# Reviewing minibinder mutations against a VapC ribonuclease

The target is the ribonuclease VapC from a Chloroflexota bacterium, a member of a family best known as the toxins of toxin–antitoxin systems.

Target sequence: MSQAVFVDTSAWYALADAGDTYHAPAARLMRRLLDTPRTLVVSNHVVGETYTLLRVRLGPTVATEFLQRLRGSARTRRVFVPEPWELEAEDLLAKYADQDLSYVDATTFVVMHHLAIKEALAFDHHFVVLGFVLIADFS

Starting minibinder, 87 residues: MTKQEIFEELMKRIDEFEEAYKKNGLKGDPEKWASELIALAVNFPVFYDFFSKEQQKEAKEKLLKLVEKMDKDGVLDKKEFDFLKKL

In silico complex, binder last:
Amino acid sequence: MSQAVFVDTSAWYALADAGDTYHAPAARLMRRLLDTPRTLVVSNHVVGETYTLLRVRLGPTVATEFLQRLRGSARTRRVFVPEPWELEAEDLLAKYADQDLSYVDATTFVVMHHLAIKEALAFDHHFVVLGFVLIADFS
Amino acid sequence: MTKQEIFEELMKRIDEFEEAYKKNGLKGDPEKWASELIALAVNFPVFYDFFSKEQQKEAKEKLLKLVEKMDKDGVLDKKEFDFLKKL
């Protein structure tokens, strides 16, 4: 997946919430990605986390619309994390116990590793700490 | 990259952007300049906690000065960069 980009919860949320601090940069960065032949990748854990945040903060209509847009997107590949990769994520959390990593973050990094995805659209420095490249990087 | 290297790279890229904009900003596509600056600038809040307070102030002032200049030139809308002010 040399052209794949993982899209994190922080980016999905910022796109959906016009009042979010990162809305403007998220919108511009997504437009840049979609102007190229890039595949967007999202995991079941990121989808669940994003839906829950949207539901809580903006209500069911926005949260449901997010799911419908994902389902209709030809550019987005949804990955369902298998149990062996979940166990790897648990090992990663134990290894980096001194970091403030969430469970979803750990599953994201395991997915990115297995699929050879090096780039993410996210507003979270942990991606760089773990050796990945953010789309908003120094280009 | 170390925390110091991240700061140095950010400041280097801001300087390079500023020099390119001084040379060619009024000749180029405004949307391309605006998109390049926002992509660079978003690294400030993402890595904010890596920076010392002095580094935070230096980077923020440099970015806001550039945003103000480009807004006056009609190249971007400075409201798109309000994320810089919320820190």

The site combined a helix bearing Pro25 and Arg28, another bearing His125, Val128 and Val129, and loop residues including Tyr22, Phe123 and Phe138. The starting binder met it mainly with helix 2, flanked by helices 1 and 4. All structures were computed, and every binding outcome was judged from those models rather than measured.

## 1. Asn43Val/Pro45Trp

Asn43Val/Pro45Trp scored far below the starting design in the prediction. In binder helix 2, Asn43 had hydrogen-bonded to the backbone of target Ala136 and touched Phe138, while Pro45 lay against Tyr22. Valine cannot make that side-chain bond and tryptophan needs much more room, but the mutant could not be placed reliably, so neither explanation was confirmed.

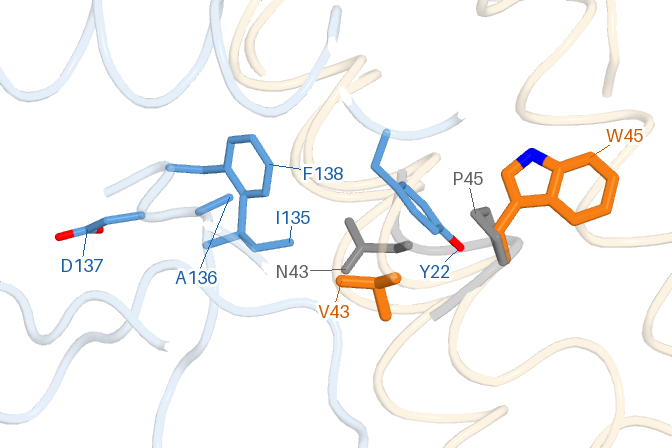
Asn43Val/Pro45Trp near Tyr22, Ala136 and Phe138, with old side chains gray, new ones orange and target residues blue. Each close-up shows one of several predicted models, with close polar atoms joined by dashes; some don't hold up in repeat predictions, and the text doesn't count them.

## 2. Glu9Ala/Arg13Gln/Val42Trp/Glu80Asp

For Glu9Ala/Arg13Gln/Val42Trp/Glu80Asp, predicted affinity was much lower. Binder Glu9 and Arg13 had met target Phe138, Val42 had nestled against Pro25, Phe123 and Ala136, and Glu80 had formed a salt bridge with Arg28. No dependable complex emerged. Tryptophan may have overfilled the space around position 42, though the shortened side chains could also have mattered.

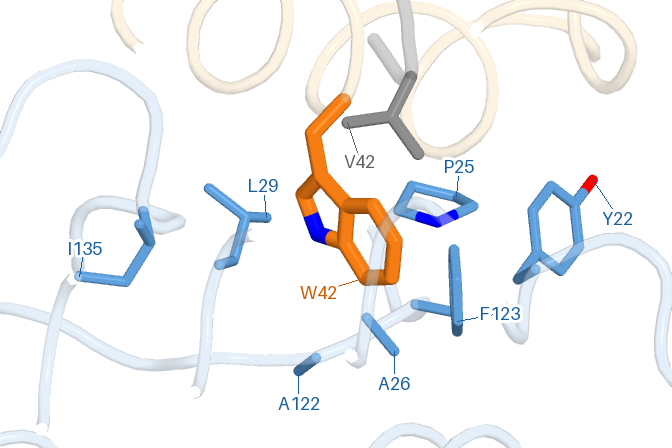
Val42Trp among target Pro25, Leu29, Phe123 and Ile135.

## 3. Pro45Tyr/Lys86Ser

The predicted effect of Pro45Tyr/Lys86Ser was strongly negative. Binder Pro45 had rested on target Tyr22, whereas Lys86, in the tail, only grazed Thr21. The binding arrangement became uncertain. Losing proline's compact ring seemed the likelier cause, but it was not tested separately.

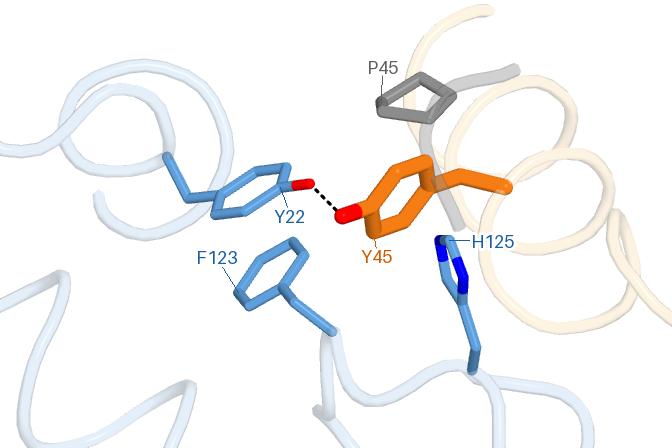
Pro45Tyr beside target Tyr22, Phe123 and His125.

## 4. Asp49Phe

Asp49Phe came out far behind in the prediction. Asp49, in binder helix 2, had no persistent contact with the target, and the mutant had no trustworthy bound position. The contacts did not explain this loss.

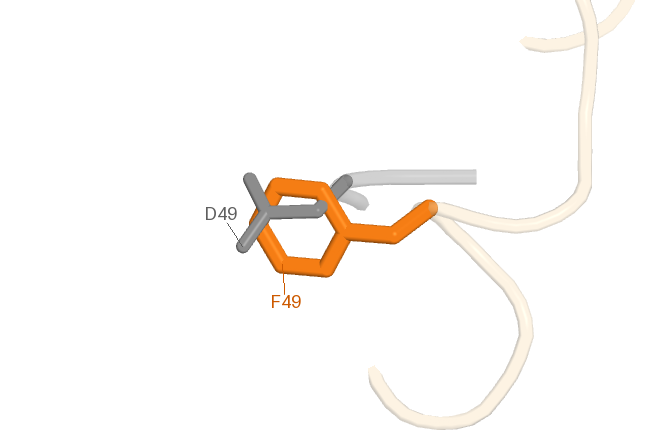
Asp49Phe, with no target residue close enough to be drawn.

## 5. Ile38Leu

Ile38Leu scored below the running best in the prediction. Ile38, in binder helix 2, had fitted against target Pro25 and Arg28; with leucine, the placement was unreliable. The two residues are equally large and similarly hydrophobic, which suggested that isoleucine's branch near the backbone suited this surface.

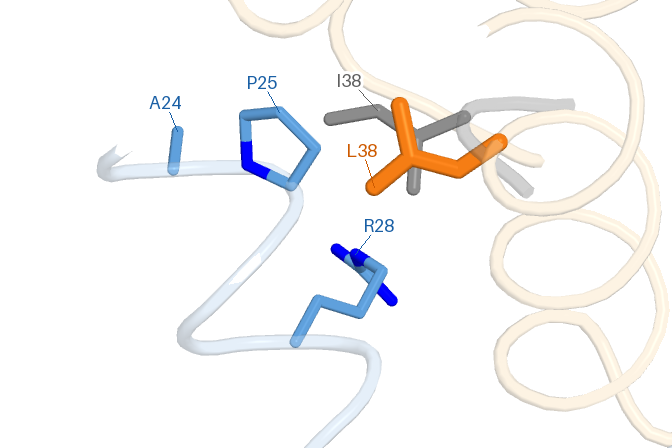
Ile38Leu next to target Ala24, Pro25 and Arg28.

## 6. Glu31Asn/Pro45Gln

With Glu31Asn/Pro45Gln, predicted affinity fell sharply. Asparagine removed the charge that paired binder Glu31 with target Arg28, and glutamine put a flexible polar chain where proline had met Tyr22. Either could have unsettled the complex, which was not modelled convincingly.

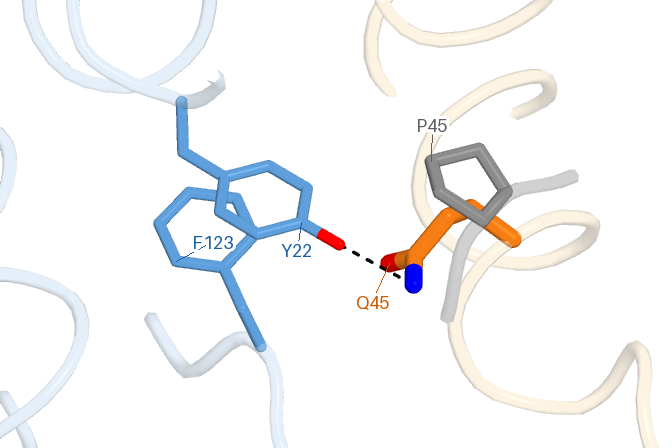
Pro45Gln near target Tyr22 and Phe123.

## 7. Glu9Gln/Glu31Leu/Val42Ile/Phe83Leu

Glu9Gln/Glu31Leu/Val42Ile/Phe83Leu had a large negative predicted effect. Leucine could not keep binder Glu31's salt bridge with target Arg28. The other mutations altered side chains that had touched Phe138 (position 9), Pro25, Phe123 and Ala136 (position 42), and Thr21 and Pro25 (position 83). Without a credible bound model, the loss could not be apportioned.

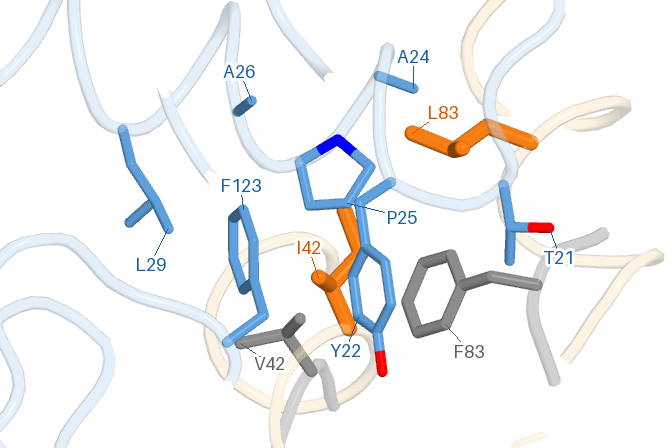
Val42Ile/Phe83Leu, laid onto the earlier design's pose, near target Thr21, Pro25 and Phe123.

## 8. Arg13Gln/Glu31Lys

The prediction put Arg13Gln/Glu31Lys far behind. Arg13, in binder helix 1, had lain against target Phe138 and hydrogen-bonded to its backbone, a reach glutamine might lack. Lysine at 31 put a positive charge where Glu31 had paired with Arg28. Repulsion was plausible, though the mutant's position was too uncertain to show it.

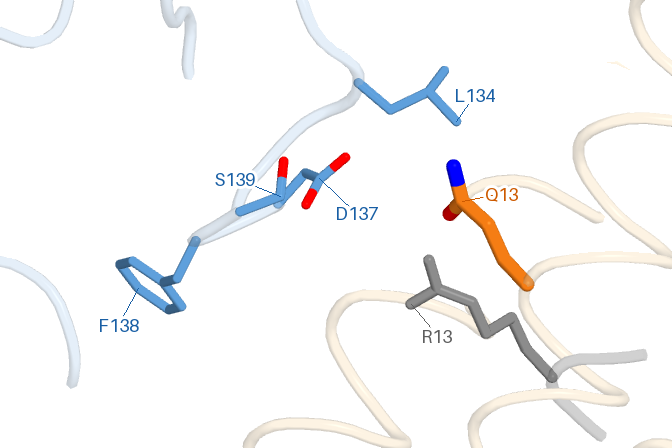
Arg13Gln near target Leu134, Asp137 and Phe138.

## 9. Glu16Ala/Lys32Leu/Leu40Ile/Phe47Thr

Glu16Ala/Lys32Leu/Leu40Ile/Phe47Thr came out ahead in the prediction and replaced the starting design as the running best. Binder Phe47 had touched target His125 and Val128; the smaller threonine kept only Val128. Position 16 stayed off the interface, Leu32 newly brushed Arg32 and Phe138 of the target, and Ile40 gave up a marginal contact with Phe138.

Elsewhere, binder Met1 gained a backbone-to-backbone hydrogen bond with target Val129 and a contact with Gly131, and Ile6 reached Val128, while Phe83 lost Thr21. Less bulk at 47 may have let helix 1 settle closer, and removing Lys32 may have eased repulsion near the target's arginines. No mutation could be credited alone.

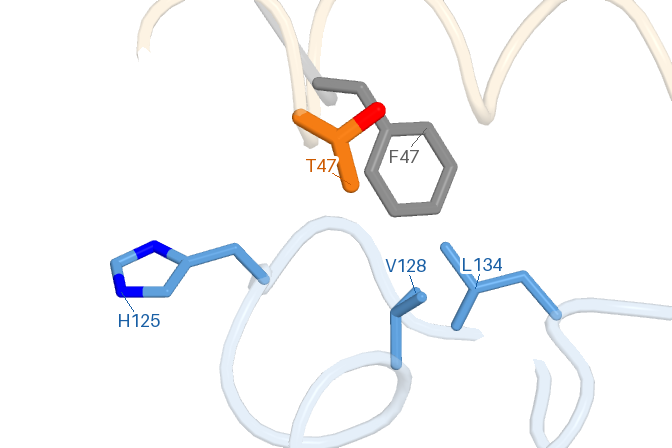
Phe47Thr beside target His125, Val128 and Leu134.

## 10. Phe50Tyr/Glu80Phe

Phe50Tyr/Glu80Phe scored far below the new running best in the prediction. Binder Phe50 had covered target His125 and Val129, and Glu80, in helix 4, had paired with Arg28. The mutant found no secure placement, perhaps because it added a hydroxyl at a largely nonpolar contact, removed a salt bridge, or both.

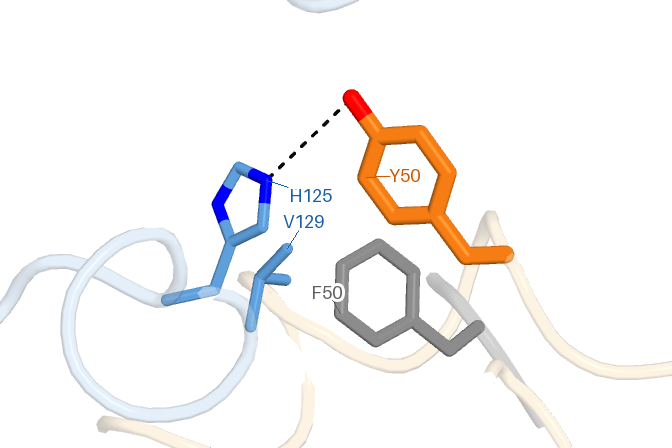
Phe50Tyr next to target His125 and Val129.

## 11. Ser35Arg/Val42Ile/Phe50Leu/Glu80His

Predicted affinity was far lower for Ser35Arg/Val42Ile/Phe50Leu/Glu80His. Binder Ser35 had sat against target Arg32 and Phe138, where arginine could bring crowding and repulsion. The mutant also enlarged Val42 beside Pro25 and Phe123, removed the ring facing His125 and Val129, and took away an acidic partner of Arg28. Its binding mode was unresolved, leaving each a possible cause.

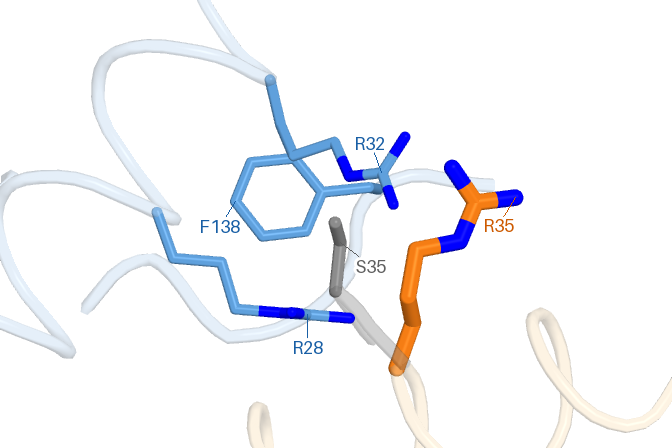
Ser35Arg among target Arg28, Arg32 and Phe138.

## 12. Glu36Pro/Ala39Gly/Asn43Arg/Phe50His

Glu36Pro/Ala39Gly/Asn43Arg/Phe50His finished far behind in the prediction. In the running best, binder Glu36 skimmed target Ala136 and Phe138, Ala39 met Ile135, Asn43 met Leu134, and Phe50 met His125 and Val129. Proline and glycine may have destabilized helix 2, while arginine and histidine added polarity against hydrophobic partners. No reliable complex was available to distinguish these effects.

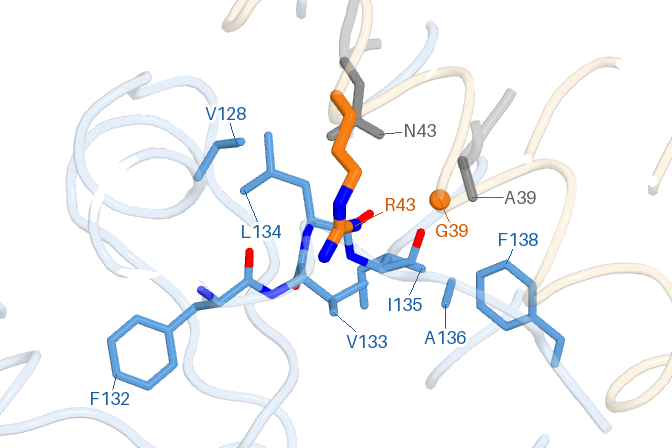
Ala39Gly/Asn43Arg, laid onto the earlier design's pose, near target Leu134, Ile135 and Phe138.

## 13. Ile6Met/Ser35Ala/Ile38Glu/Asn43Leu

For Ile6Met/Ser35Ala/Ile38Glu/Asn43Leu, the predicted effect was large and negative. Binder Ile38 had lain across target Pro25, Arg28 and Leu29, a shape that glutamate probably matched poorly despite the nearby arginine. The mutant, whose placement was doubtful, also changed the residues facing Val128 and Val129 (position 6), Arg32 and Phe138 (position 35), and Leu134 (position 43), so the cause stayed open.

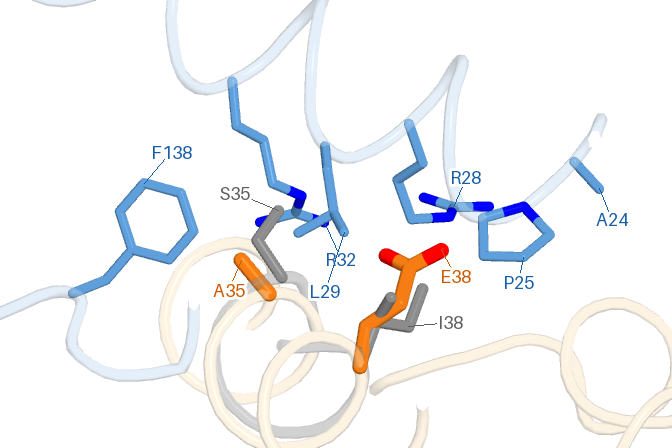
Ile38Glu/Ser35Ala near target Pro25, Arg28, Leu29 and Arg32.

## 14. Phe83Leu

Phe83Leu alone lowered predicted affinity greatly. Phe83, in binder helix 4, had leaned on target Pro25, and with leucine no convincing arrangement was found. Aromatic faces pair well with proline rings, so the loss suggested that a smaller aliphatic group was insufficient here.

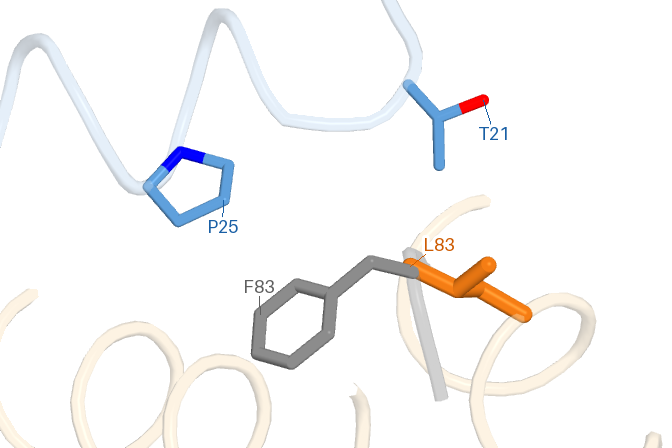
Phe83Leu beside target Thr21 and Pro25.

## 15. Glu31Asp

Glu31Asp scored above the running best in the prediction and was carried forward. Binder Glu31 had formed a salt bridge with target Arg28. Aspartate kept it, added bridges to Arg31 and Arg32, and made a backbone hydrogen bond with Arg28. Binder Ser35 also gained contact with Arg28, and Ala39 with Phe138. The shorter chain apparently placed the same charge better within the arginine cluster.

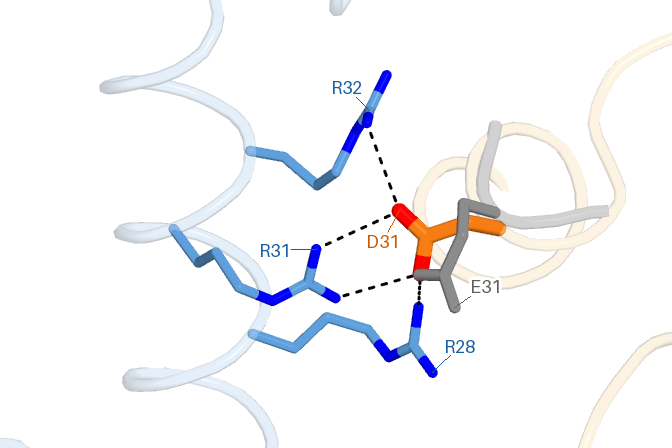
Glu31Asp with target Arg28, Arg31 and Arg32.

## 16. Ala34Thr/Glu36His

The predicted effect of Ala34Thr/Glu36His was positive, and both mutations were kept. In binder helix 2, Ala34 had only skirted target Arg28, and Glu36 had done the same with Phe138. Thr34 and His36 turned these into firm contacts. Threonine's extra bulk and histidine's ring plausibly filled gaps, though their contributions were not separated.

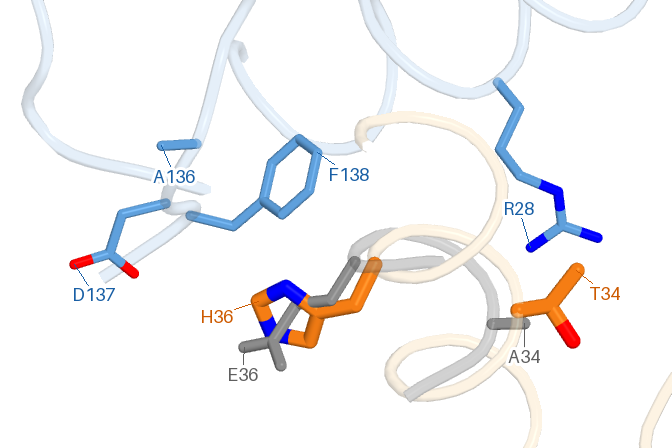
Glu36His/Ala34Thr near target Arg28, Asp137 and Phe138.

## The resulting design

Mutant 16 was the best overall, carrying Glu16Ala/Glu31Asp/Lys32Leu/Ala34Thr/Glu36His/Leu40Ile/Phe47Thr. It came out far ahead of the starting design in the prediction, with a confidently modelled interface.

Final sequence: MTKQEIFEELMKRIDAFEEAYKKNGLKGDPDLWTSHLIAIAVNFPVTYDFFSKEQQKEAKEKLLKLVEKMDKDGVLDKKEFDFLKKL

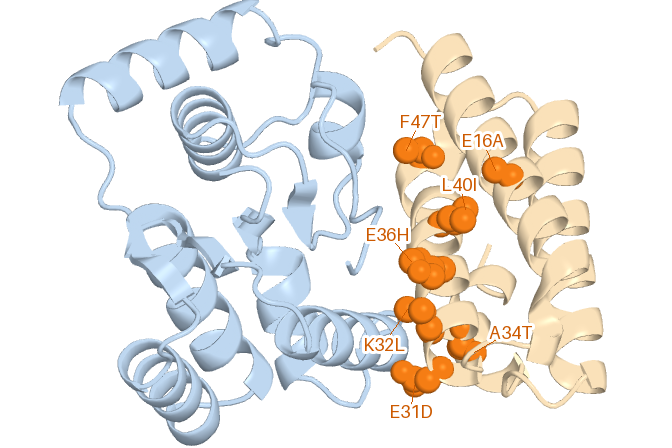
The whole final complex, with the target pale blue, the binder pale orange and side chains that differ from the start as orange spheres.

## What the predictions favor

At the target's Arg28, Arg31 and Arg32, the predictions favor acidic partners, particularly a short aspartate at binder position 31. Glu80 also paired with Arg28, and Thr34 and Ser35 fitted beside that arginine. Every mutant that removed the charge at 31 or 80 fell behind, although each carried other mutations.

Around target Pro25, shape appears to matter as much as hydrophobicity. The predictions favor a branched isoleucine at binder position 38 and an aromatic ring at 83, since leucine alone at either scored lower. Compact Val42 against Pro25 and Phe123, and Pro45 against Tyr22, are worth keeping, though their larger replacements were tested only in combinations.

Across the target's Phe123 to Val129, the best model used nonpolar Ile6, Val46 and Phe50 with a small Thr47, while Met1 bonded to the Val129 backbone. Asn43 met target Leu134, and the His36 ring and small Ala39 met Phe138.

The predictions argue against positive charge facing the arginines, extra bulk at 42 or 45, and helix breakers within helix 2, all on evidence from combined mutations. They also argue against phenylalanine at 49, where a residue with no lasting target contact still proved sensitive.